# A nanobody against a helical bacterial protein

A histidine, able both to pack and to hydrogen-bond, sits among alanines and isoleucines on the helical surface of this target, a bacterial cytoplasmic protein. The binder was a nanobody, numbered here sequentially along its chain. All structures and binding effects were computed, and none was tested by experiment.

Target sequence: MEDIRQERKEIIKRINYVTGQLQGIRKMIEENRNCLEVVQQLKASKSGVENIIAIMAHSEICQSHLSEEELKKVIKIISSS

Starting nanobody: QVQLQESGGGLVQAGGSLRLSCAASGTTGSIFLDGWYRQAPGKEREFVAAILGGRSKAYADSVKGRFTISRDNAKNTVYLQMNSLKPEDTAVYYCAVVTIDEGTGRTEHYWGQGTQVTVSS

Co-folded model of the target and the binder:
């Protein structure tokens, strides 16, 4: 479906953003940057991943392809976040 | 922001029925998850039923076929119809809502204060 293809593209775009962010953090560590600065950037990346989890779980990709047992597991993940 | 008000609990004999309601008020983003959880004395809170994105419904195995979750979007209210009640269903029932900002994916979690359901034998 066209909607699912667009959703997939948007999710991958967000994943690519976080990937670039993590690569930048690796470089900060290699350059011996301030520890607090690195930790703050790592927390930003963690938050980005949590947002991707929510968008993925909300998407038609997930809701149209999950069994009820899988849906319960996704609901547990969402509820505990 | 979002305020949840549960109602419909009470005392009922085994085999009876109750309907729980959870009315949501306040400014919300999109509703991502509506759910009911319960906690019996001395036990951990457990999942009962949920609606994901207003569409997909899931139930705990212990309540399938007896409980039905539904949502009235006009009243912004989620219901739990509980039929064929058993003493084991005795618990405080909590409504939970998770909202999502579809632009950012940021979520917020809200809980009601709970409503007591007591099923006598």
């Amino acid at each position: 479906m066209e909607d699912i293809r667009q959703e997939r593209k948007e999710i991958i775009k967000r994943i690519n953003y976080v990937t670039g962010q993590l690569q930048g953090i690796r470089k900060m560590i290699e350059e011996n940057r301030n520890c607090l600065e690195v930790v703050q950037q790592l927390k930003a990346s963690k938050s980005g991943v949590e947002n991707i989890i929510a968008i993925m779980a909300h998407s038609e990709i997930c809701q149209s392809h999950l069994s009820e047992e899988e849906l319960k597991k996704v609901i547990k993940i969402i509820s505990s976040s | 922001q979002v305020q949840l008000q549960e109602s419909g609990g009470g005392l009922v004999q085994a085999g009876g029925s109750l309907r729980l309601s959870c009315a949501a008020s306040g400014t919300t983003g999109s509703i991502f998850l509506d759910g009911w959880y319960r906690q019996a004395p001395g036990k951990e809170r457990e999942f009962v039923a949920a609606i994901l994105g207003g569409r997909s419904k899931a139930y705990a195995d212990s309540v399938k076929g007896r409980f039905t979750i539904s949502r009235d979007n006009a009243k912004n209210t989620v219901y739990l119809q509980m039929n064929s009640l058993k003493p084991e269903d005795t618990a405080v029932y909590y409504c939970a809502v998770v909202t999502i900002d579809e632009g950012t994916g940021r979520t917020e979690h809200y809980w009601g204060q709970g409503t007591q359901v007591t099923v006598s034998s």

Each trial mutated the baseline, the best design up to that point, and was compared with it.

## 1. F32M+S56D

The bottom line on F32M+S56D was much better predicted binding. In CDR1, Met32 kept phenylalanine's packing on target Ala54, His58 and Ile78 but lost Ala57. In CDR2, Asp56 lay against target Leu71, as serine had. Binder Glu102 gained a hydrogen bond to target His58, while binder Tyr59 lost its backbone bond to target Glu68. A flexible chain may have fitted better than a rigid ring, though neither mutation was tested alone. Both entered the baseline.

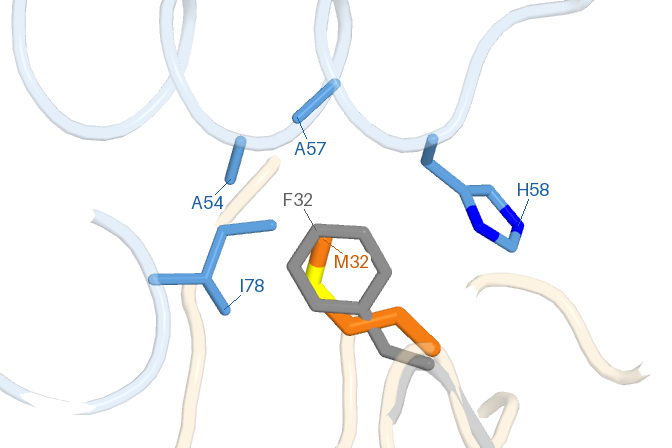
F32M beside target Ala54, Ala57, His58 and Ile78, with the old side chain gray, the new one orange and target residues blue. The close-ups each come from a single predicted structure, whose polar contacts are dashed; the text follows the consensus of the predictions, so the two can differ.

## 2. S30D+G103I

With S30D+G103I, predicted affinity was similar to the baseline's. CDR1 Ser30 had only grazed target His58, and aspartate made no lasting contact. In CDR3, Ile103 kept glycine's hydrogen bond to target Arg14, which used the binder's backbone and so needed no particular side chain. Neither mutation was kept.

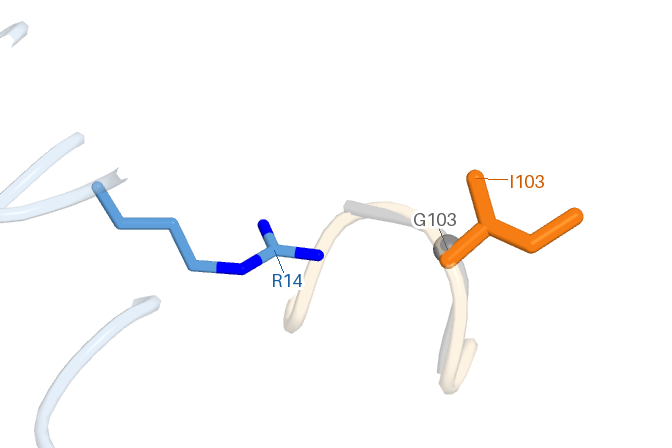
G103I with target Arg14.

## 3. D56H+T107D

The D56H+T107D variant was predicted to bind far worse, and the model could not place it reliably. Binder Asp56 had packed on target Leu71, while CDR3 Thr107 had brushed target Ala54. A ring at the first position or a charge near that nonpolar alanine could have been unfavorable. Both were discarded.

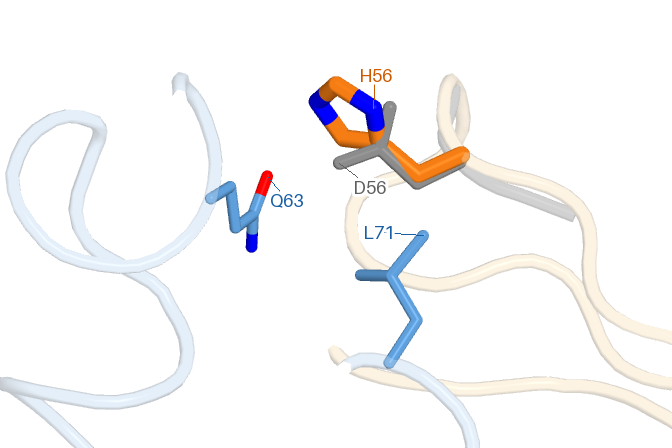
D56H with target Gln63 and Leu71.

## 4. D56H+H109R

D56H+H109R fell far short of the baseline in the prediction, with no dependable binding geometry. CDR3 His109 had rested on Ser79 and Ser81 at the target's C-terminus, where arginine would be longer and charged. Histidine at binder position 56 was common to this loss and the previous one, which made it a suspect without isolating it. The baseline stood.

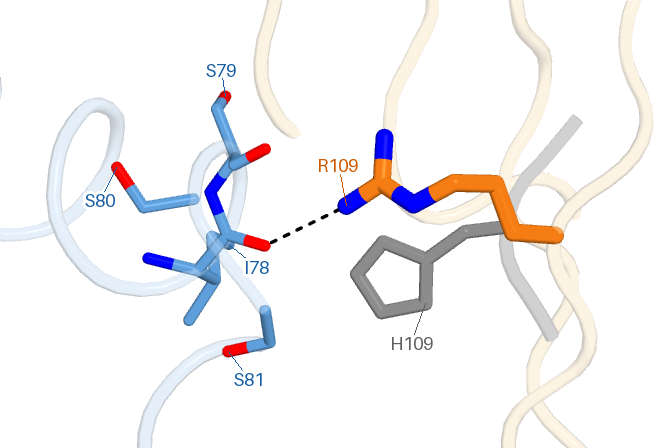
H109R with target Ile78, Ser79, Ser80 and Ser81.

## 5. G53N+Y59N

G53N+Y59N was a predicted improvement on the baseline. CDR2 Gly53 had scarcely reached target Gln63, whereas Asn53 hydrogen-bonded to the backbone of target Ala57 and both bonded to and packed on His58. Binder Asn59 preserved tyrosine's backbone bond to target Lys72, and binder Leu52 lost contact with target Gln63. A short amide can donate and accept hydrogen bonds, making Asn53 the likelier contributor. Both mutations were carried forward.

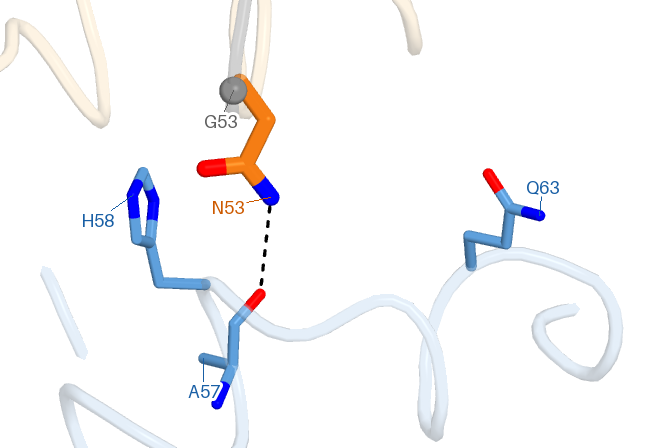
G53N with target Ala57, His58 and Gln63.

## 6. L33I+A58E

For L33I+A58E, the verdict was much poorer predicted binding, with no trustworthy complex. CDR1 Leu33 had covered target Ile75, Ile78 and Ser79, and CDR2 Ala58 had met target Leu71. Isoleucine branches closer to the backbone, and glutamate would bring charge against a hydrocarbon surface. Either could have disturbed the packing, and neither was adopted.

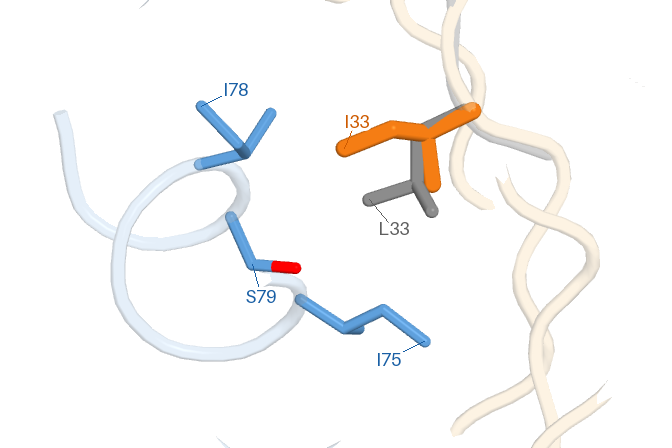
L33I laid onto the earlier design's pose, with target Ile75, Ile78 and Ser79.

## 7. A50I+L52I+G105V

Computed affinity for A50I+L52I+G105V was far lower, and its placement was uncertain. In CDR2, Ala50 had packed on target Ile75 and Leu52 on target Leu71. CDR3 Gly105 had skimmed target Asn51, Ala54 and Ile55. Every replacement was branched at the β-carbon, which may have crowded these close approaches. The set was dropped.

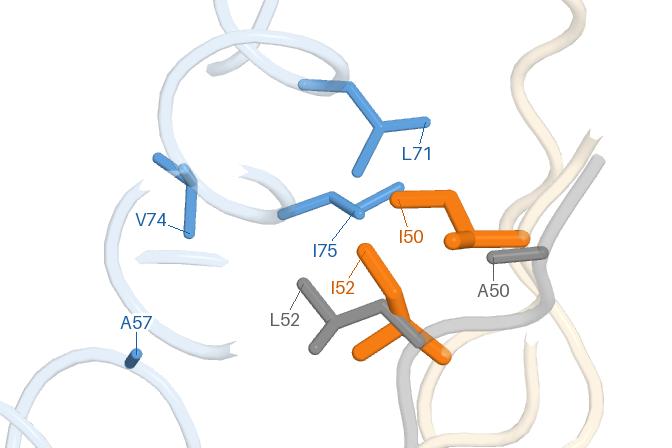
L52I and A50I laid onto the earlier design's pose, with target Ala57, Leu71, Val74 and Ile75.

## 8. L33M+N53L+G103Y

The L33M+N53L+G103Y variant was expected to bind far more weakly and had no credible docked position. Leucine at binder position 53 could not reproduce asparagine's side-chain hydrogen bonds to target Ala57 and His58. Binder Met33 also reshaped the side chain facing target Ile75 and Ile78, and binder Tyr103 added bulk near target Arg14. The causes could not be separated, and none of the mutations survived.

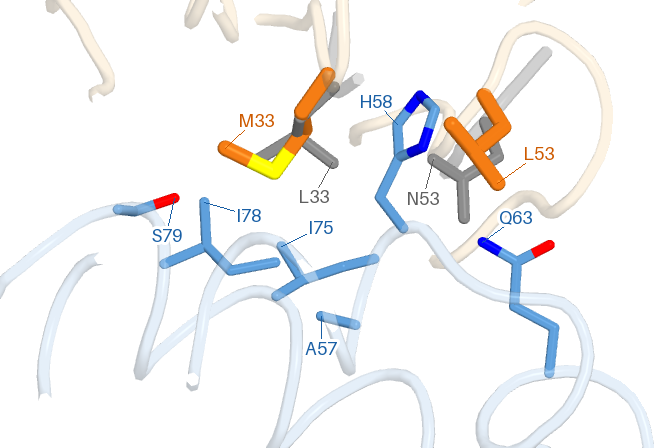
N53L and L33M with target Ala57, His58, Gln63, Ile75, Ile78 and Ser79.

## 9. A50L+G103S

A50L+G103S badly underperformed the baseline in the model, which found no convincing arrangement. Binder Gly103 had bonded to target Arg14 through its backbone, and isoleucine had been tolerated there. Suspicion therefore fell on binder position 50, where alanine already reached target Ile75 and both larger replacements accompanied large losses. The baseline was retained.

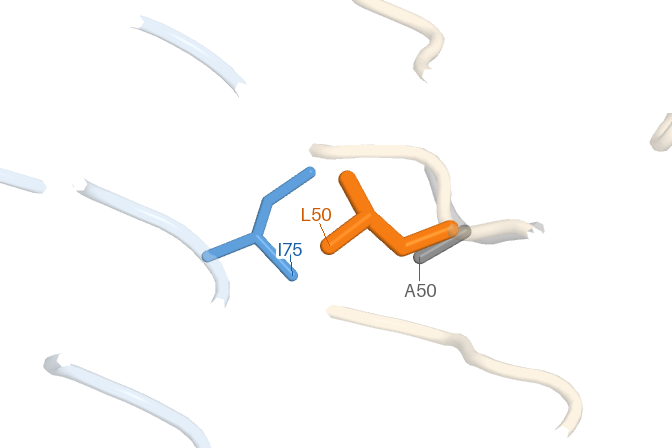
A50L laid onto the earlier design's pose, with target Ile75.

## 10. L52M+R55P

L52M+R55P was a large predicted regression. Binder Met52 packed on target Ile75 and Ile78 instead of Leu71. In CDR2, Pro55 gave up arginine's salt bridge to target Glu60 and its hydrogen bond and packing with Gln63. Binder Ala58 gained contact with target Lys72, but binder Met32 and Asn53 lost their hold on target Ala57, as did binder Leu33 on target Ser79. The new packing apparently could not replace the lost polar links, and the pair was rejected.

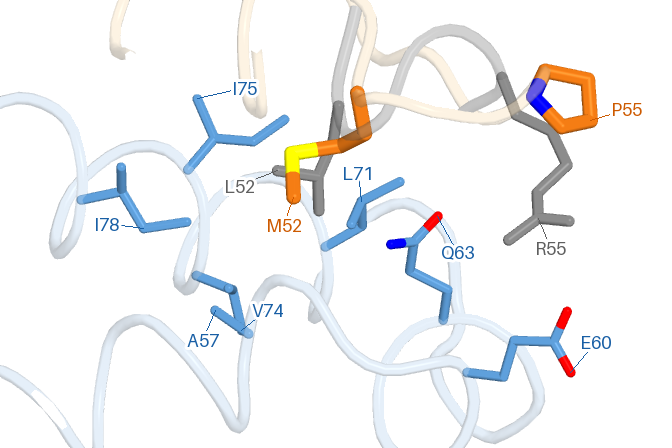
L52M and R55P with target Ala57, Glu60, Gln63, Leu71, Val74, Ile75 and Ile78.

## 11. L52V+R106S

The result for L52V+R106S was poorer predicted binding. Binder Val52 still met target Leu71 and added Ile75, while CDR3 position 106 remained marginal to target Asn51. Binder Asn59 gained a backbone bond to target Glu68, and binder Leu33 lost target Ser79. These contacts did not clearly explain the decline. Neither mutation was kept.

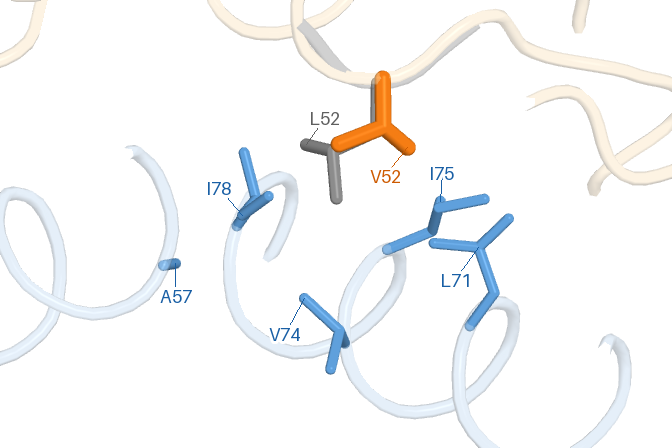
L52V with target Ala57, Leu71, Val74, Ile75 and Ile78.

## 12. L33I+E102Y+H109R

Predicted affinity dropped sharply with L33I+E102Y+H109R, and no reliable complex emerged. CDR3 Glu102 had packed on and hydrogen-bonded to target His58, a geometry that tyrosine would struggle to copy. Binder His109 had bonded to the backbone of target Ser79, a residue that binder Leu33 also touched. Both L33I and H109R had appeared in earlier losses, so E102Y could not be singled out. The baseline stayed.

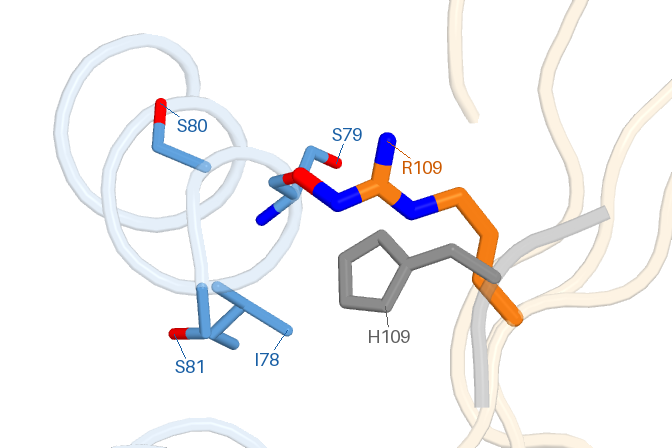
H109R with target Ile78, Ser79, Ser80 and Ser81.

## 13. L52P+N53D+T104D

The L52P+N53D+T104D variant was modeled as binding far worse, with its orientation unresolved. Proline would constrain CDR2 where Leu52 had met target Leu71. Binder Asp53 lacked the amide donor that probably let asparagine bond to the backbone of target Ala57. CDR3 Thr104 had made backbone bonds to target Arg14 and Asn51, so a charge there offered no assured benefit. All were discarded.

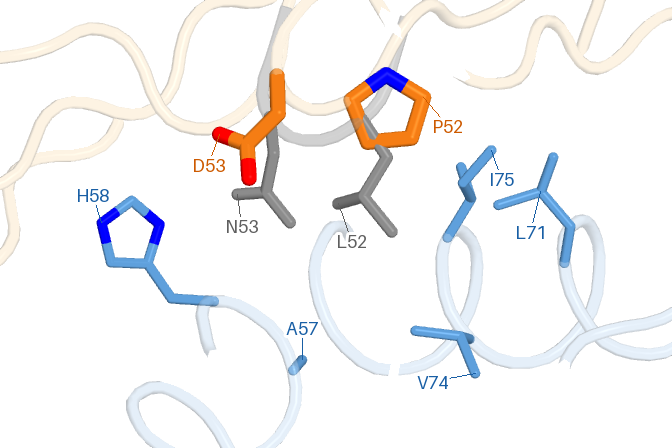
N53D and L52P laid onto the earlier design's pose, with target Ala57, His58, Leu71, Val74 and Ile75.

## 14. S30H+L33Q+R55N

S30H+L33Q+R55N trailed the baseline in predicted binding, and the nanobody docked differently. Binder His30, replacing a serine at the fringe of target His58, packed on and bonded to target Tyr17. Binder Gln33 left the target's Ile75 and Ile78 for Met28, Glu37 and Gln41, hydrogen-bonding to the latter two. Binder Asn55 held neither target Glu60 nor Gln63. Losing both a nonpolar contact and a salt bridge may have released the original site. The set was not adopted.

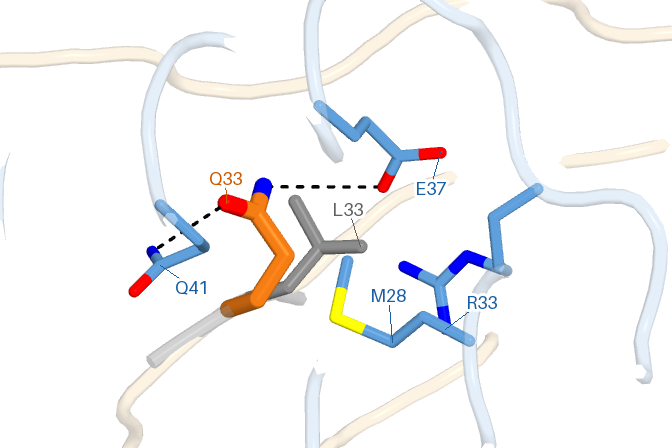
L33Q with target Met28, Arg33, Glu37 and Gln41, with the old binder laid onto the new pose.

## 15. M32L+D34E+D56L

M32L+D34E+D56L marked a predicted advance over the baseline. Binder Leu32 matched methionine's packing on target Ala54, Ala57, His58 and Ile78, while CDR1 position 34 still made no stable contact. Binder Leu56 kept target Leu71 and added Gln63, and a hydrocarbon plausibly suited that leucine better than a carboxylate. Framework Phe47 gained packing on target Lys72, although binder Asn59 lost its bond to that lysine and binder Leu33 lost target Ser79. All three mutations joined the baseline, their individual shares unknown.

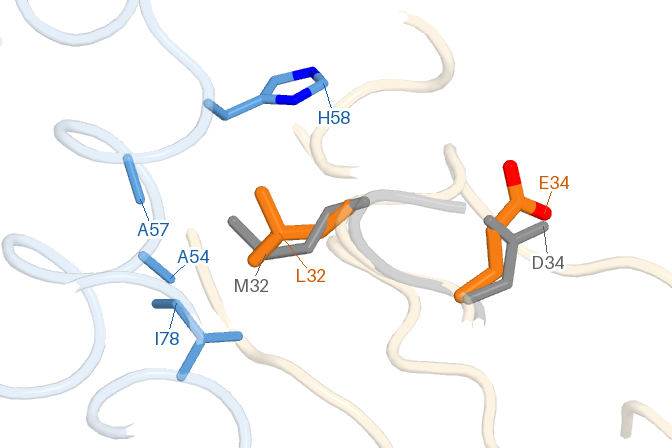
M32L and D34E with target Ala54, Ala57, His58 and Ile78.

## 16. L32F+E108D

The upshot of L32F+E108D was weaker predicted binding. Binder Phe32 touched the same target residues as leucine, but CDR3 Ile100 lost target Ile55. Binder position 108 had no lasting contact with either acid. Together with trial 1, this suggested that position 32 preferred a nonaromatic hydrophobic chain, though neither trial isolated it. Leu32 and Glu108 remained.

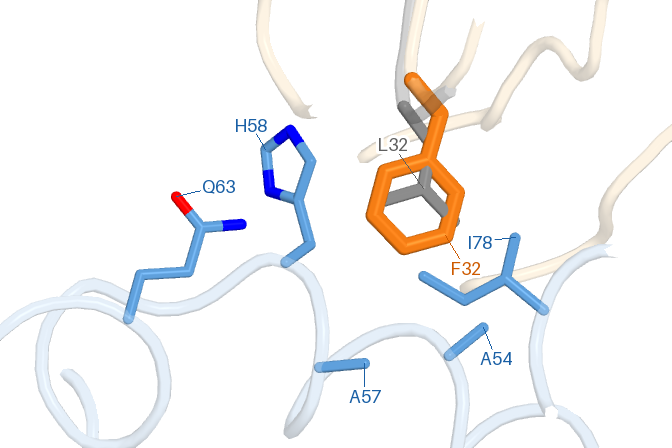
L32F with target Ala54, Ala57, His58, Gln63 and Ile78.

## 17. N59Q+G105H

N59Q+G105H had much lower computed affinity than the baseline. Binder position 59 stayed at the margin of target Lys72. Unlike glycine, binder His105 bonded to target Arg14 and packed on Arg14 and Ile55, and binder Leu33 regained target Ser79. However, binder Leu32 lost target Ala54, binder Ile100 lost target Ile55, and binder Glu102 lost its bond to target His58. The added ring seemed to make contacts at its neighbors' expense, and the pair was dropped.

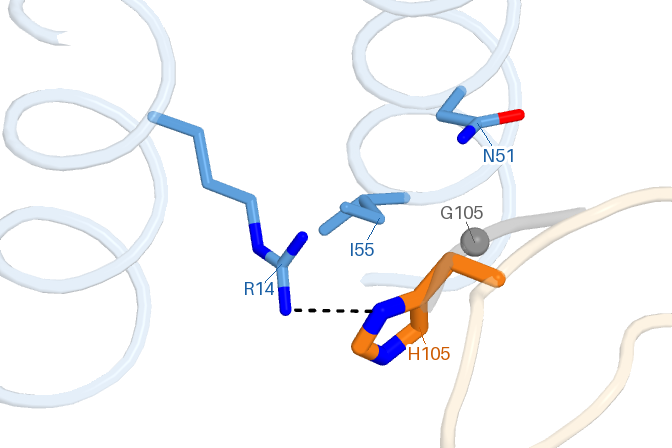
G105H with target Arg14, Asn51 and Ile55.

## 18. L32Q+N53D+G105N

The L32Q+N53D+G105N variant was predicted to bind far worse and could not be positioned with confidence. Binder Gln32 put a polar group where leucine had met target Ala54, Ala57 and Ile78. Binder Asp53 altered the amide then bonding to target Ala57, His58 and Gln63, and binder Asn105 added bulk near target Ile55. Any of these could have contributed, and none was kept.

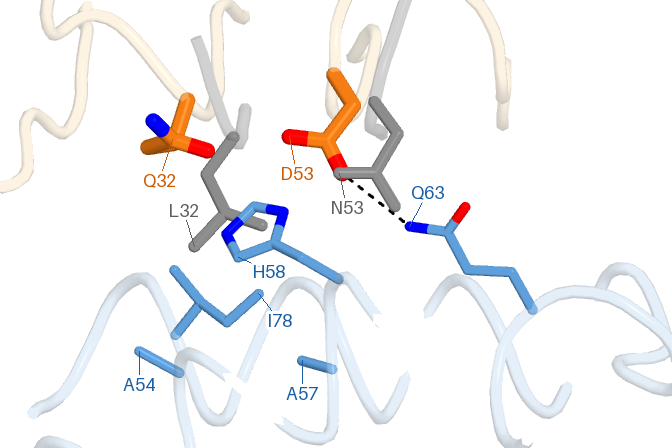
N53D and L32Q with target Ala54, Ala57, His58, Gln63 and Ile78.

## 19. L52F+R55A+T107V

L52F+R55A+T107V came in below the baseline in predicted binding. Binder Phe52 extended from target Leu71 to Ala57 and Val74, while binder Val107 only brushed target Ala54 and Ser81. Binder Ala55 forfeited arginine's links to target Glu60 and Gln63. Binder Leu32, Leu33 and Asn53 also lost target Ala54, Ile78 and the bond to Gln63, respectively. Broader packing at one position apparently did not repay these losses, and the baseline held.

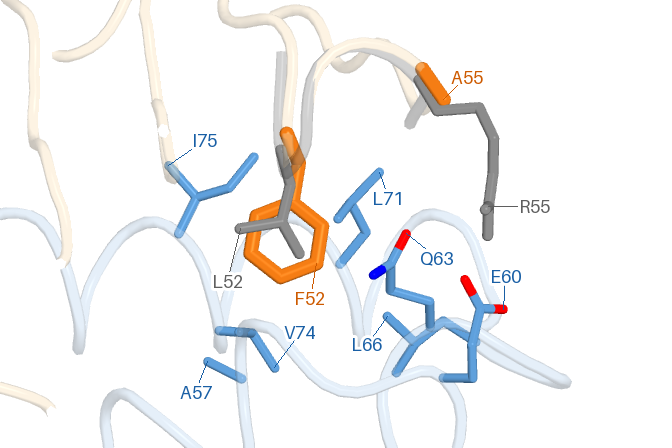
L52F and R55A with target Ala57, Glu60, Gln63, Leu66, Leu71, Val74 and Ile75.

## The best design and what the predictions favor

The best design came from trial 15 and differed from the start by F32L+D34E+G53N+S56L+Y59N. It was predicted to bind far better than the starting nanobody, with a confidently modeled interface.

Final nanobody: QVQLQESGGGLVQAGGSLRLSCAASGTTGSILLEGWYRQAPGKEREFVAAILNGRLKANADSVKGRFTISRDNAKNTVYLQMNSLKPEDTAVYYCAVVTIDEGTGRTEHYWGQGTQVTVSS

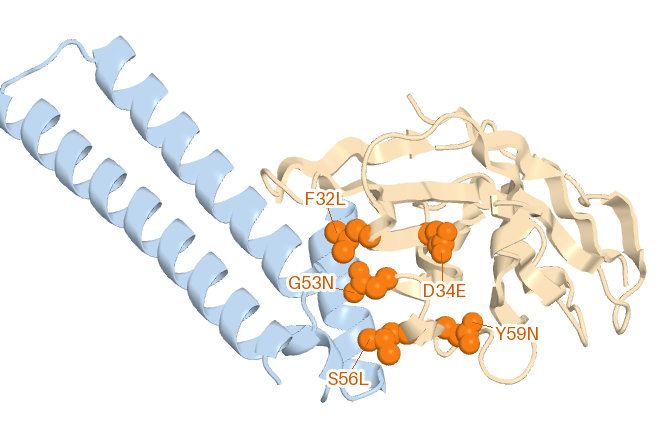
The final complex, with the target pale blue, the binder pale orange and side chains that differ from the start as orange spheres.

The predictions favored well-fitted nonpolar side chains along the target's helices. Binder Leu32 and Ile100 covered the region around target Ala54 and His58. Binder Leu33, Phe47, Ala50 and Val98 shared target Ile75 and Ile78, while binder Leu52, Leu56 and Ala58 surrounded target Leu71.

Around that packing, they favored an amide at binder position 53 for target Ala57, His58 and Gln63, glutamate at 102 for target His58, and arginine at 55 for target Glu60. Framework Asp61 and Lys64 formed salt bridges with target Lys72 and Glu68, and framework Tyr37 bonded to target Ser79. In CDR3, the backbone at 103 and 104 held target Arg14, and His109 rested on the target's C-terminus.

The predictions argued against enlarging binder Ala50 or Gly105, replacing Leu33, Leu52, Asn53 or Arg55, and placing an aromatic or polar residue at 32. Every trial combined mutations, so these preferences remained inferences. New contacts were a poor guide when established ones disappeared alongside them.